Interviewer: The target is a bacterial HPt domain-containing protein: MSNLAACDYSEAMQRVGGDFALLSQVLVIFLDEMPKMKVAIRKNAEEGNSRLLWNESHKMKGAAGHFGGAELVHILEQIEACAKKDDFPAVIGLLTSLTQAVERFKACVSQWQNTPGNTVIV

The starting nanobody, numbered sequentially along its chain, is: QVQLQESGGGLVQAGESLRLSCAASGGTSSIYLMGWFRQAPGKEREFVASINSRGIPTYAMDFVKGRFTISRDNSKNTLYLQMNSLKPEDTAVYYCAATDGIGFRLSEEDADYWGQGTQVTVSS

In silico complex, binder last:
């Protein structure tokens, strides 16, 4: 069980300078892109394409970090490290953890609708 | 590899308008953020505006937003900057930049691709 945050509203709001409308709009984009990023990570690991695997994992990690997604960042750092070593079976072994972290991230950010003054995030 | 080419710069009088364009080519399907930076003589390069793949813009300052409008045509892979009511202080080299990273606005450090720049000169 990870002690890392699934998301962090205060950190995310600080990064956008208090602009919740911008935060919400970019969050929707990230949520829409996450399934494609996961598919790309699996595909590149299965095909043994370490450069594209690292690139896709790095991109997802950067996006997650904007929302304080420390758990996602940690798992994606592990995937990046495995990609650098061409350890594709290890990446495949991390995909269940990645999927679980994605679901906890989604659950976490969905709670941001309960912050006073905010609109519903879907 | 993504390549960016600016156009539309030139010499104009204060109060006039210019429209800058930036054509993107080479692997452009993954570009998430595109934007404009400018560098006046003797000054550091500064953020002007960026726009994401969904057409959501971010501007550096309110008065820039009121005079400048960023837009993007994904079907043509082209970024635009409409600059109205130009002032001598808008004189600068304007650079197009882009990244495929998801973020809130384009930062200079996160930009993966840069154009060569186009000169805008506004005389009084």
């Amino acid at each position: 069980m990870s002690n890392l945050a699934a998301c962090d509203y205060s950190e995310a709001m600080q990064r956008v300078g208090g602009d919740f409308a911008l935060l919400s709009q970019v969050l929707v984009i990230f949520l829409d892109e996450m399934p494609k990023m996961k598919v790309a990570i699996r595909k590149n690991a299965e095909e043994g394409n370490s450069r594209l695997l690292w690139n896709e994992s790095h991109k997802m990690k950067g996006a997650a970090g904007h929302f304080g997604g420390a758990e996602l960042v940690h798992i994606l750092e592990q995937i990046e490290a495995c990609a650098k070593k061409d350890d594709f079976p290890a990446v495949i072994g991390l995909l269940t953890s990645l999927t679980q972290a994605v679901e906890r991230f989604k659950a976490c950010v969905s709670q941001w609708q309960n912050t006073p003054g905010n609109t519903v995030i879907v | 590899q993504v390549q960016l080419q600016e156009s539309g710069g030139g010499l104009v009088q204060a109060g006039e308008s210019l429209r800058l364009s930036c054509a993107a080519s080479g692997g452009t399907s993954s570009i998430y953020l595109m934007g404009w930076f400018r560098q006046a003589p003797g000054k550091e390069r500064e953020f002007v505006a960026s726009i994401n793949s969904r057409g959501i813009p971010t501007y550096a300052m309110d008065f820039v937003k009121g005079r400048f409008t960023i837009s993007r045509d994904n079907s043509k892979n082209t970024l635009y900057l409409q600059m109205n009511s130009l002032k001598p202080e808008d004189t600068a080299v304007y650079y197009c930049a882009a990244t495929d990273g998801i973020g809130f606005r384009l930062s200079e450090e996160d930009a993966d691709y840069w154009g060569q720049g186009t000169q805008v000169t506004v005389s009084s």

Designer: Every structure and every effect on binding discussed here is computed rather than measured.

Interviewer: Would Y32→F in CDR1, together with G103→N in CDR3, hurt how this binder sticks to the target?

Designer: No, it should help, actually, and this variant becomes the reference, the best design so far. Binder position 32 rests against the target's I29 with or without its hydroxyl. G103 only grazes the target, whereas asparagine lies against the target's H66 and hydrogen-bonds to it. That bond is a plausible source of the gain, but the two mutations aren't separated.

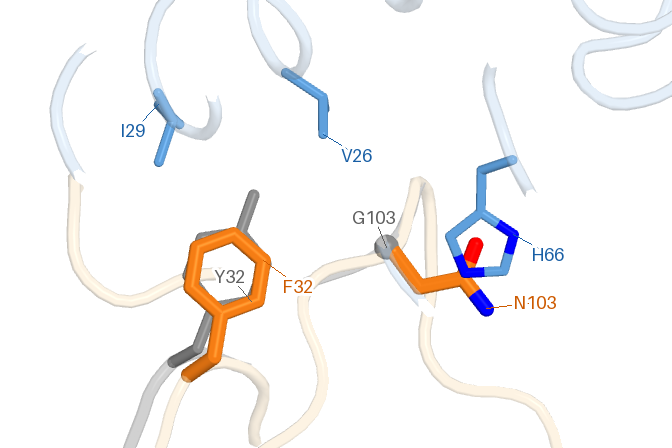
G103→N and Y32→F near the target's V26, I29 and H66, with old side chains gray, new ones orange and target residues blue. Throughout, dashed lines are the polar contacts of just the one model drawn; the text goes by what most predictions agree on, which may be fewer bonds.

Interviewer: Is the F104→L variant, in CDR3, worse at binding than the reference?

Designer: Yes, it is predicted to be far worse. The phenylalanine sits in a largely hydrophobic pocket formed by the target's V16, L22, L23, V26, H66 and F67. Leucine reaches only V16, V26 and H66, and the binder's I102 loses its backbone hydrogen bond to H66. The smaller side chain seems to underfill the pocket.

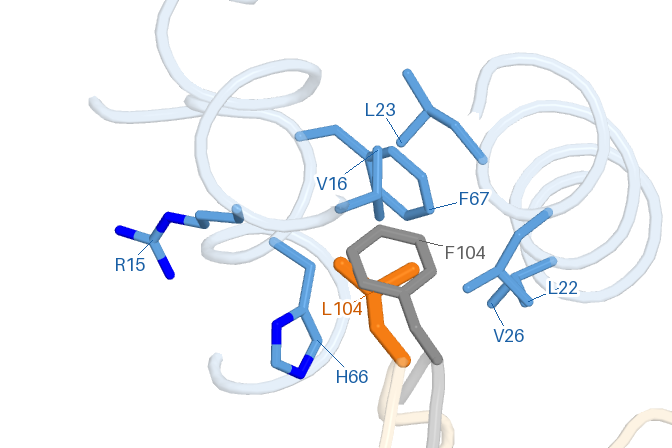
F104→L among the target's V16, L22, L23, V26, H66 and F67.

Interviewer: Say what T58→S in CDR2, with N103→K, does to the interaction.

Designer: It loosens the modelled interaction. T58 merely brushes the target's L22, and serine makes no lasting contact. Lysine at 103 gives up asparagine's hydrogen bond and close fit to the target's H66. I suspect that larger change, though the serine could contribute.

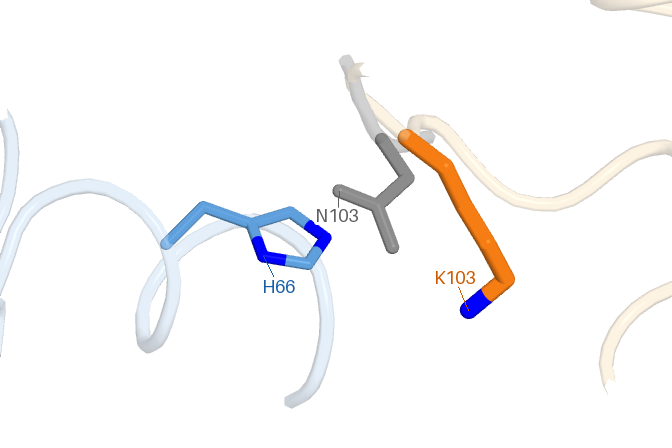
N103→K beside the target's H66.

Interviewer: Are D100→S and F104→P, both in CDR3, expected to increase affinity?

Designer: No, a large decrease is expected. Either residue at 100 only skims the target's K59. Proline at 104 loses the target's L23, V26 and F67, and the binder's I102 picks up K59 but loses its backbone bond to H66. Emptying the pocket is the likelier cause, given the leucine result.

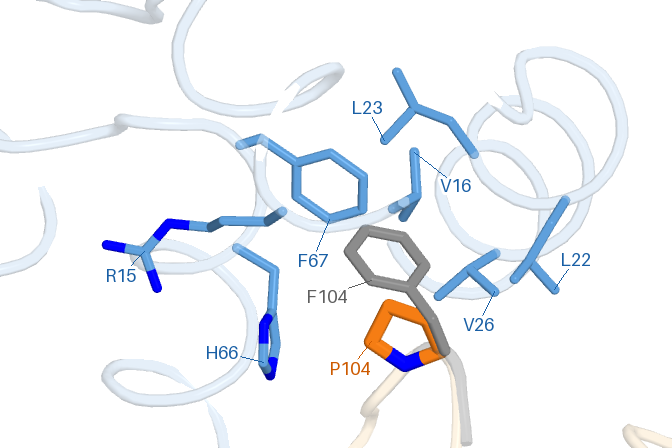
F104→P with the target's V16, L22, L23, V26, H66 and F67.

Interviewer: Would N103→L alone hurt binding?

Designer: Yes, it's predicted to hurt. Leucine is close to asparagine in size and still leans on the target's H66, but its side chain cannot hydrogen-bond. The backbone bond from the binder's I102 to H66 disappears too, so hydrophobic contact apparently doesn't make up for both losses.

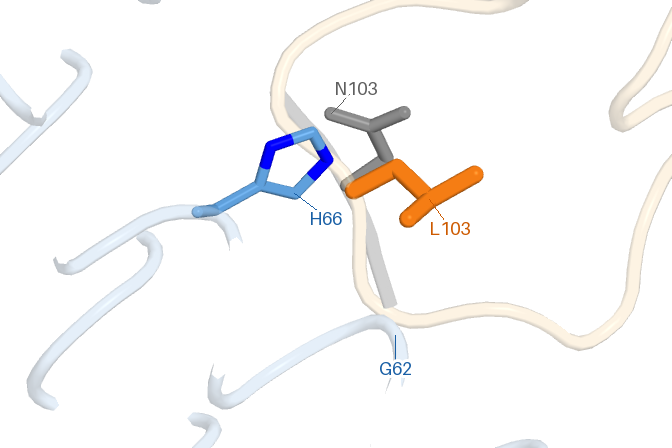
N103→L near the target's G62 and H66.

Interviewer: Does I56→V, in CDR2, bind worse than the reference?

Designer: No, it is predicted to be equivalent, so the reference stands. Both side chains lie against the target's Q25, and isoleucine's extra carbon seems to add little.

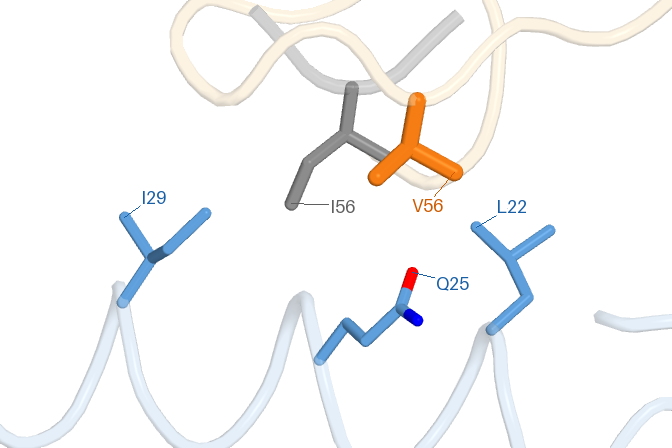
I56→V near the target's L22, Q25 and I29.

Interviewer: What do N103→P and S107→R, in CDR3, do to the interaction?

Designer: Nothing notable; the predicted interaction holds, and neither is adopted. Proline loses the hydrogen bond to the target's H66, and position 107 makes no stable contact either way. Meanwhile the binder's N52 gains contact with the target's I29, and the binder's R105 with the target's L22. Those may compensate, so a hydrogen bond from 103 doesn't look indispensable.

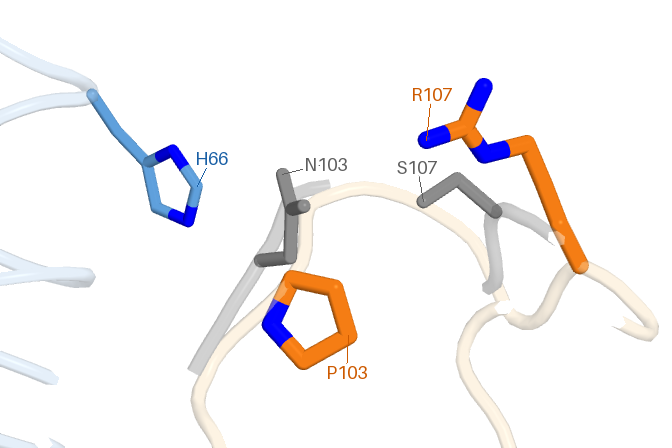
N103→P and S107→R, shown with the target's H66.

Interviewer: Is I56→Y expected to raise affinity?

Designer: No, no real change is expected, and isoleucine stays. Tyrosine keeps the target's Q25, adds L22 and hydrogen-bonds to D19 in a target loop. The binder's N52 also gains a hydrogen bond to Q25. The contacts don't explain why these additions bring no benefit.

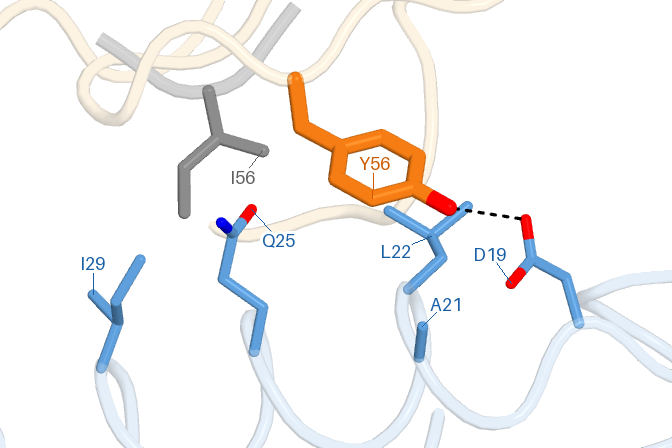
I56→Y near the target's D19, A21, L22, Q25 and I29.

Interviewer: Would F32→W weaken the binder's hold?

Designer: Yes, it's predicted to. Tryptophan rests on the target's I29 just as phenylalanine does, and gains no new partner. Its double ring may be too bulky here, though the contacts themselves show no cause.

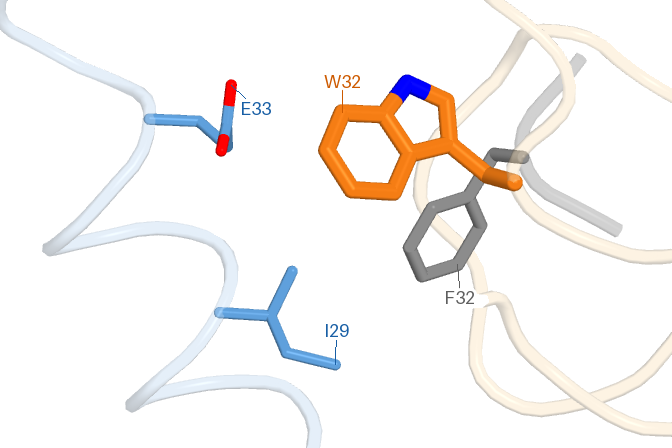
F32→W beside the target's I29 and E33.

Interviewer: Is F104→M a worse binder than the reference?

Designer: Yes, far worse in the prediction. Methionine reaches the target's V16, L23, V26 and F67, but misses L22 and H66. Leucine, proline and methionine each cover only part of the pocket, which suggests it needs the breadth of a flat aromatic ring as well as hydrophobicity.

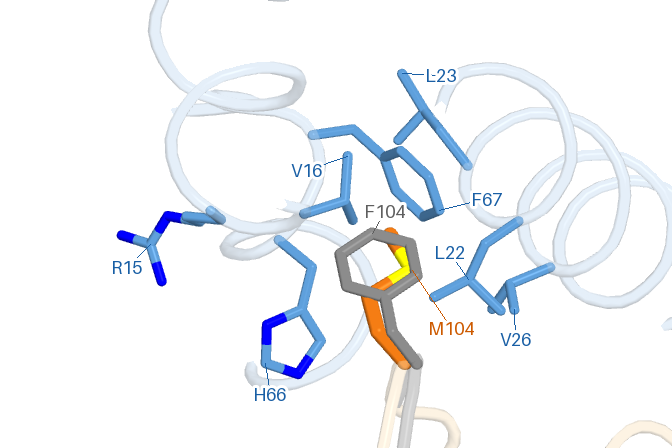
F104→M among the target's V16, L22, L23, V26, H66 and F67.

Interviewer: Say what N103→H does to the interaction.

Designer: Nothing notable is predicted, and the reference keeps asparagine. Histidine also lies against the target's H66 and hydrogen-bonds to it. Both side chains are compact, with a flat polar group, so they can plausibly do the same job.

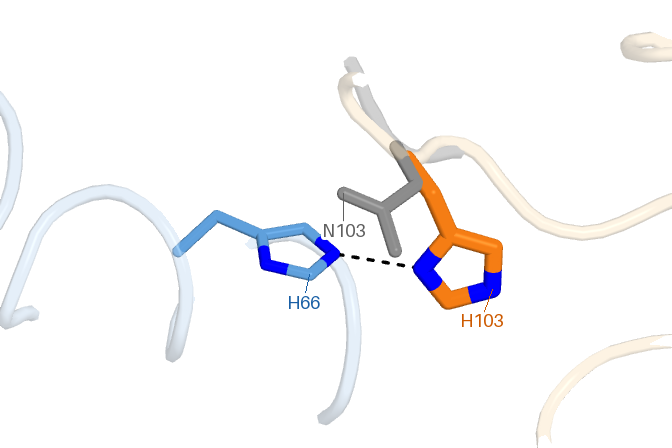
N103→H beside the target's H66.

Interviewer: Is F32→I expected to increase affinity?

Designer: Yes, an increase is expected, and this is the new reference. Isoleucine keeps the target's I29 and adds E33. In CDR2, the binder's N52 now meets I29, while its R54 trades a salt bridge with the target's D32 for a hydrogen bond and packing with Q25. A compact, branched side chain may let both loops settle better against this helix.

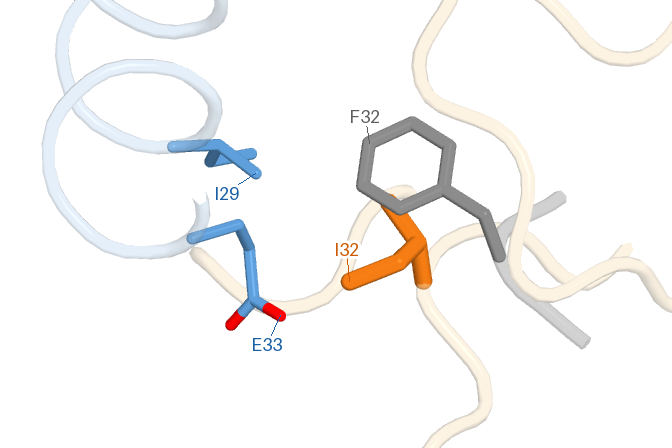
F32→I beside the target's I29 and E33.

Interviewer: Would I56→Y, combined with G101→H in CDR3, hurt binding?

Designer: No, it should help, and both go into the reference. Where isoleucine touches just the target's Q25, tyrosine covers A21, L22 and Q25 and hydrogen-bonds to D19. Histidine leans on the target's K59, where glycine has no lasting contact. Tyrosine alone is neutral in the earlier background, which hints at a role for histidine, but binder position 32 has changed too, so neither can take the credit.

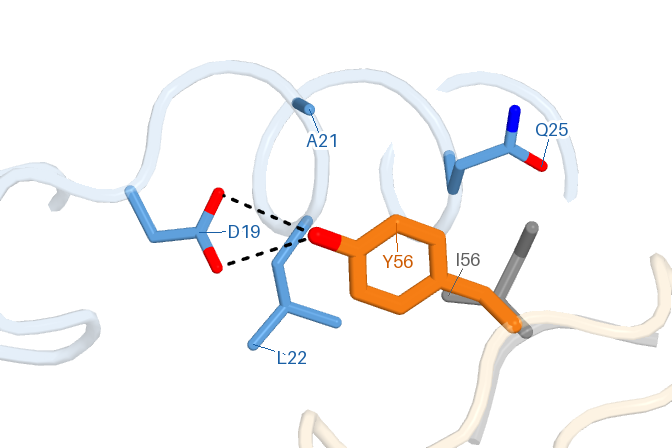
I56→Y with the target's D19, A21, L22 and Q25.

Interviewer: Is the variant with I32→G and S53→A, in CDR2, worse than the reference?

Designer: Yes, it is predicted to be worse. Glycine has no side chain to meet the target's I29 and E33, so both contacts go. Serine and alanine at 53 each only graze I29. Losing the isoleucine is the likelier explanation, though it isn't isolated.

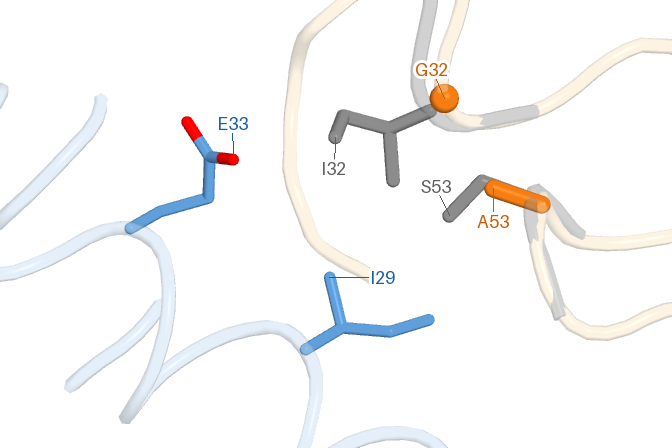
I32→G and S53→A near the target's I29 and E33.

Interviewer: What do R54→K and Y56→R do to the interaction?

Designer: They loosen it in the model. Lysine at 54 forms a salt bridge with the target's D32 and still touches Q25 and I29, but loses V28 and the hydrogen bond to Q25. Arginine at 56 keeps tyrosine's packing partners and forms a salt bridge with the target's D19, while the binder's N52 gains a bond to Q25. The contacts don't clearly explain the decline, although exposed charge pairs often gain little because water competes for them.

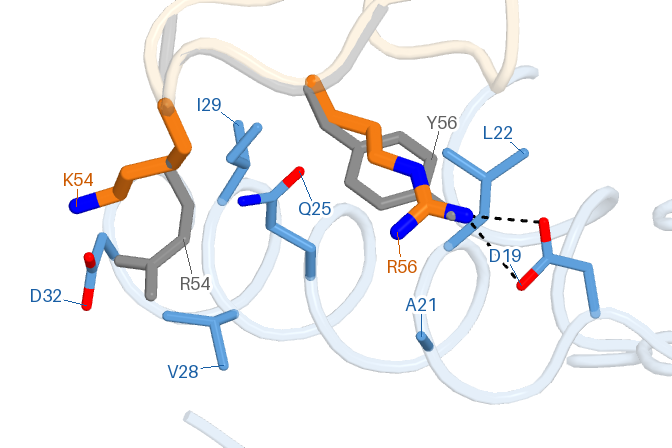
Y56→R and R54→K with the target's D19, A21, L22, Q25, V28, I29 and D32.

Interviewer: Is Y56→K on its own expected to increase affinity?

Designer: No, a decrease is expected. Lysine retains only the target's L22, losing A21, Q25 and the hydrogen bond to D19. Its positive charge finds no salt bridge with that aspartate, and its thin, flexible chain probably covers the patch poorly.

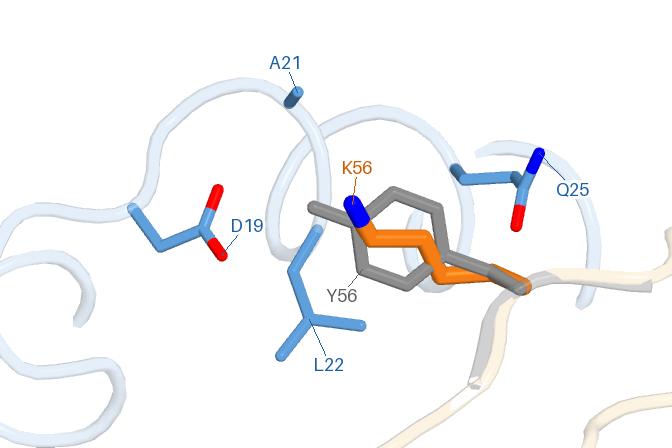
Y56→K near the target's D19, A21, L22 and Q25.

Interviewer: Would N52→M, in CDR2, hurt how the binder sticks?

Designer: Yes, it's predicted to hurt badly. Methionine keeps the target's I29 and adds V26, but the binder's R54 loses V28 and both its packing and hydrogen bond with Q25, pairing with the target's E33 instead. The longer side chain seems to displace its neighbour, costing more than it adds.

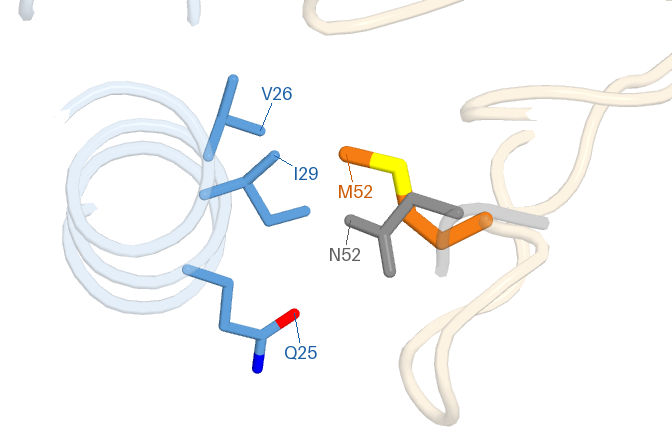
N52→M near the target's Q25, V26 and I29.

Interviewer: Does Y56→V with N103→Q bind worse than the reference?

Designer: Yes, the prediction is worse. Valine holds on to the target's Q25 but gives up D19, A21 and L22. Glutamine, one carbon longer than asparagine, still hydrogen-bonds to the target's H66 but no longer lies against it. Either loss could matter, especially as valine matches isoleucine, and isoleucine matches tyrosine, in the earlier background.

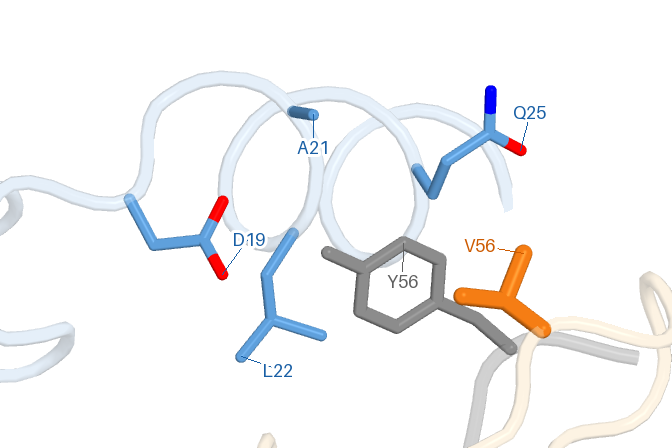
Y56→V near the target's D19, A21, L22 and Q25.

Interviewer: Which design is best overall?

Designer: The one carrying Y32→I, I56→Y, G101→H and G103→N. It is predicted to bind far better than the starting nanobody, and its interface is modelled with confidence.

Its sequence is: QVQLQESGGGLVQAGESLRLSCAASGGTSSIILMGWFRQAPGKEREFVASINSRGYPTYAMDFVKGRFTISRDNSKNTLYLQMNSLKPEDTAVYYCAATDHINFRLSEEDADYWGQGTQVTVSS

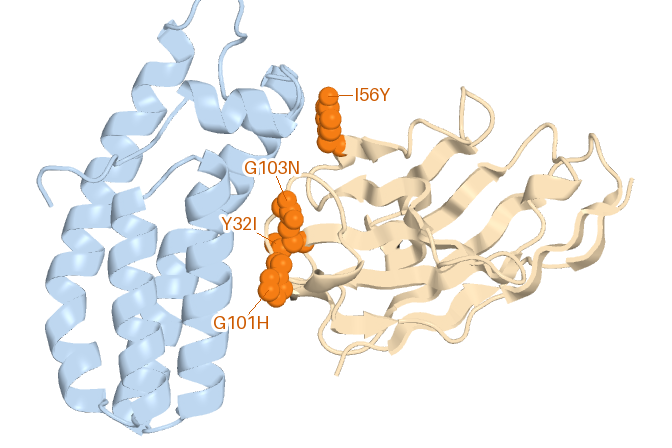
The whole final complex, with the target pale blue, the binder pale orange and side chains that differ from the start as orange spheres.

Interviewer: So what does this target want from a binder?

Designer: Above all, the predictions favor phenylalanine at binder position 104, filling the pocket of the target's V16, L22, L23, V26, H66 and F67. Beside it, the binder's I102 contacts the target's I29, F30, E33, M37 and A63 and bonds to H66 through its backbone, though no variant replaces it. At 103, asparagine or histidine suits H66, and proline is tolerated alongside S107→R. The binder's D100 and H101 meet the target's K59, the aspartate through a salt bridge.

In the other loops, the predictions favor isoleucine at binder position 32, against the target's I29 and E33, and keeping the binder's N52 and R54, with the arginine lying along the target's Q25, V28 and I29. Tyrosine at 56 spans the target's D19, A21, L22 and Q25, though its gain appears only in the variant that also brings H101.

They argue against non-aromatic replacements at binder position 104, methionine at 52, tryptophan at 32, leucine at 103 and lysine at 56. They also caution against chasing salt bridges at the expense of close fit, since the variants that add them around CDR2 are predicted to bind less well.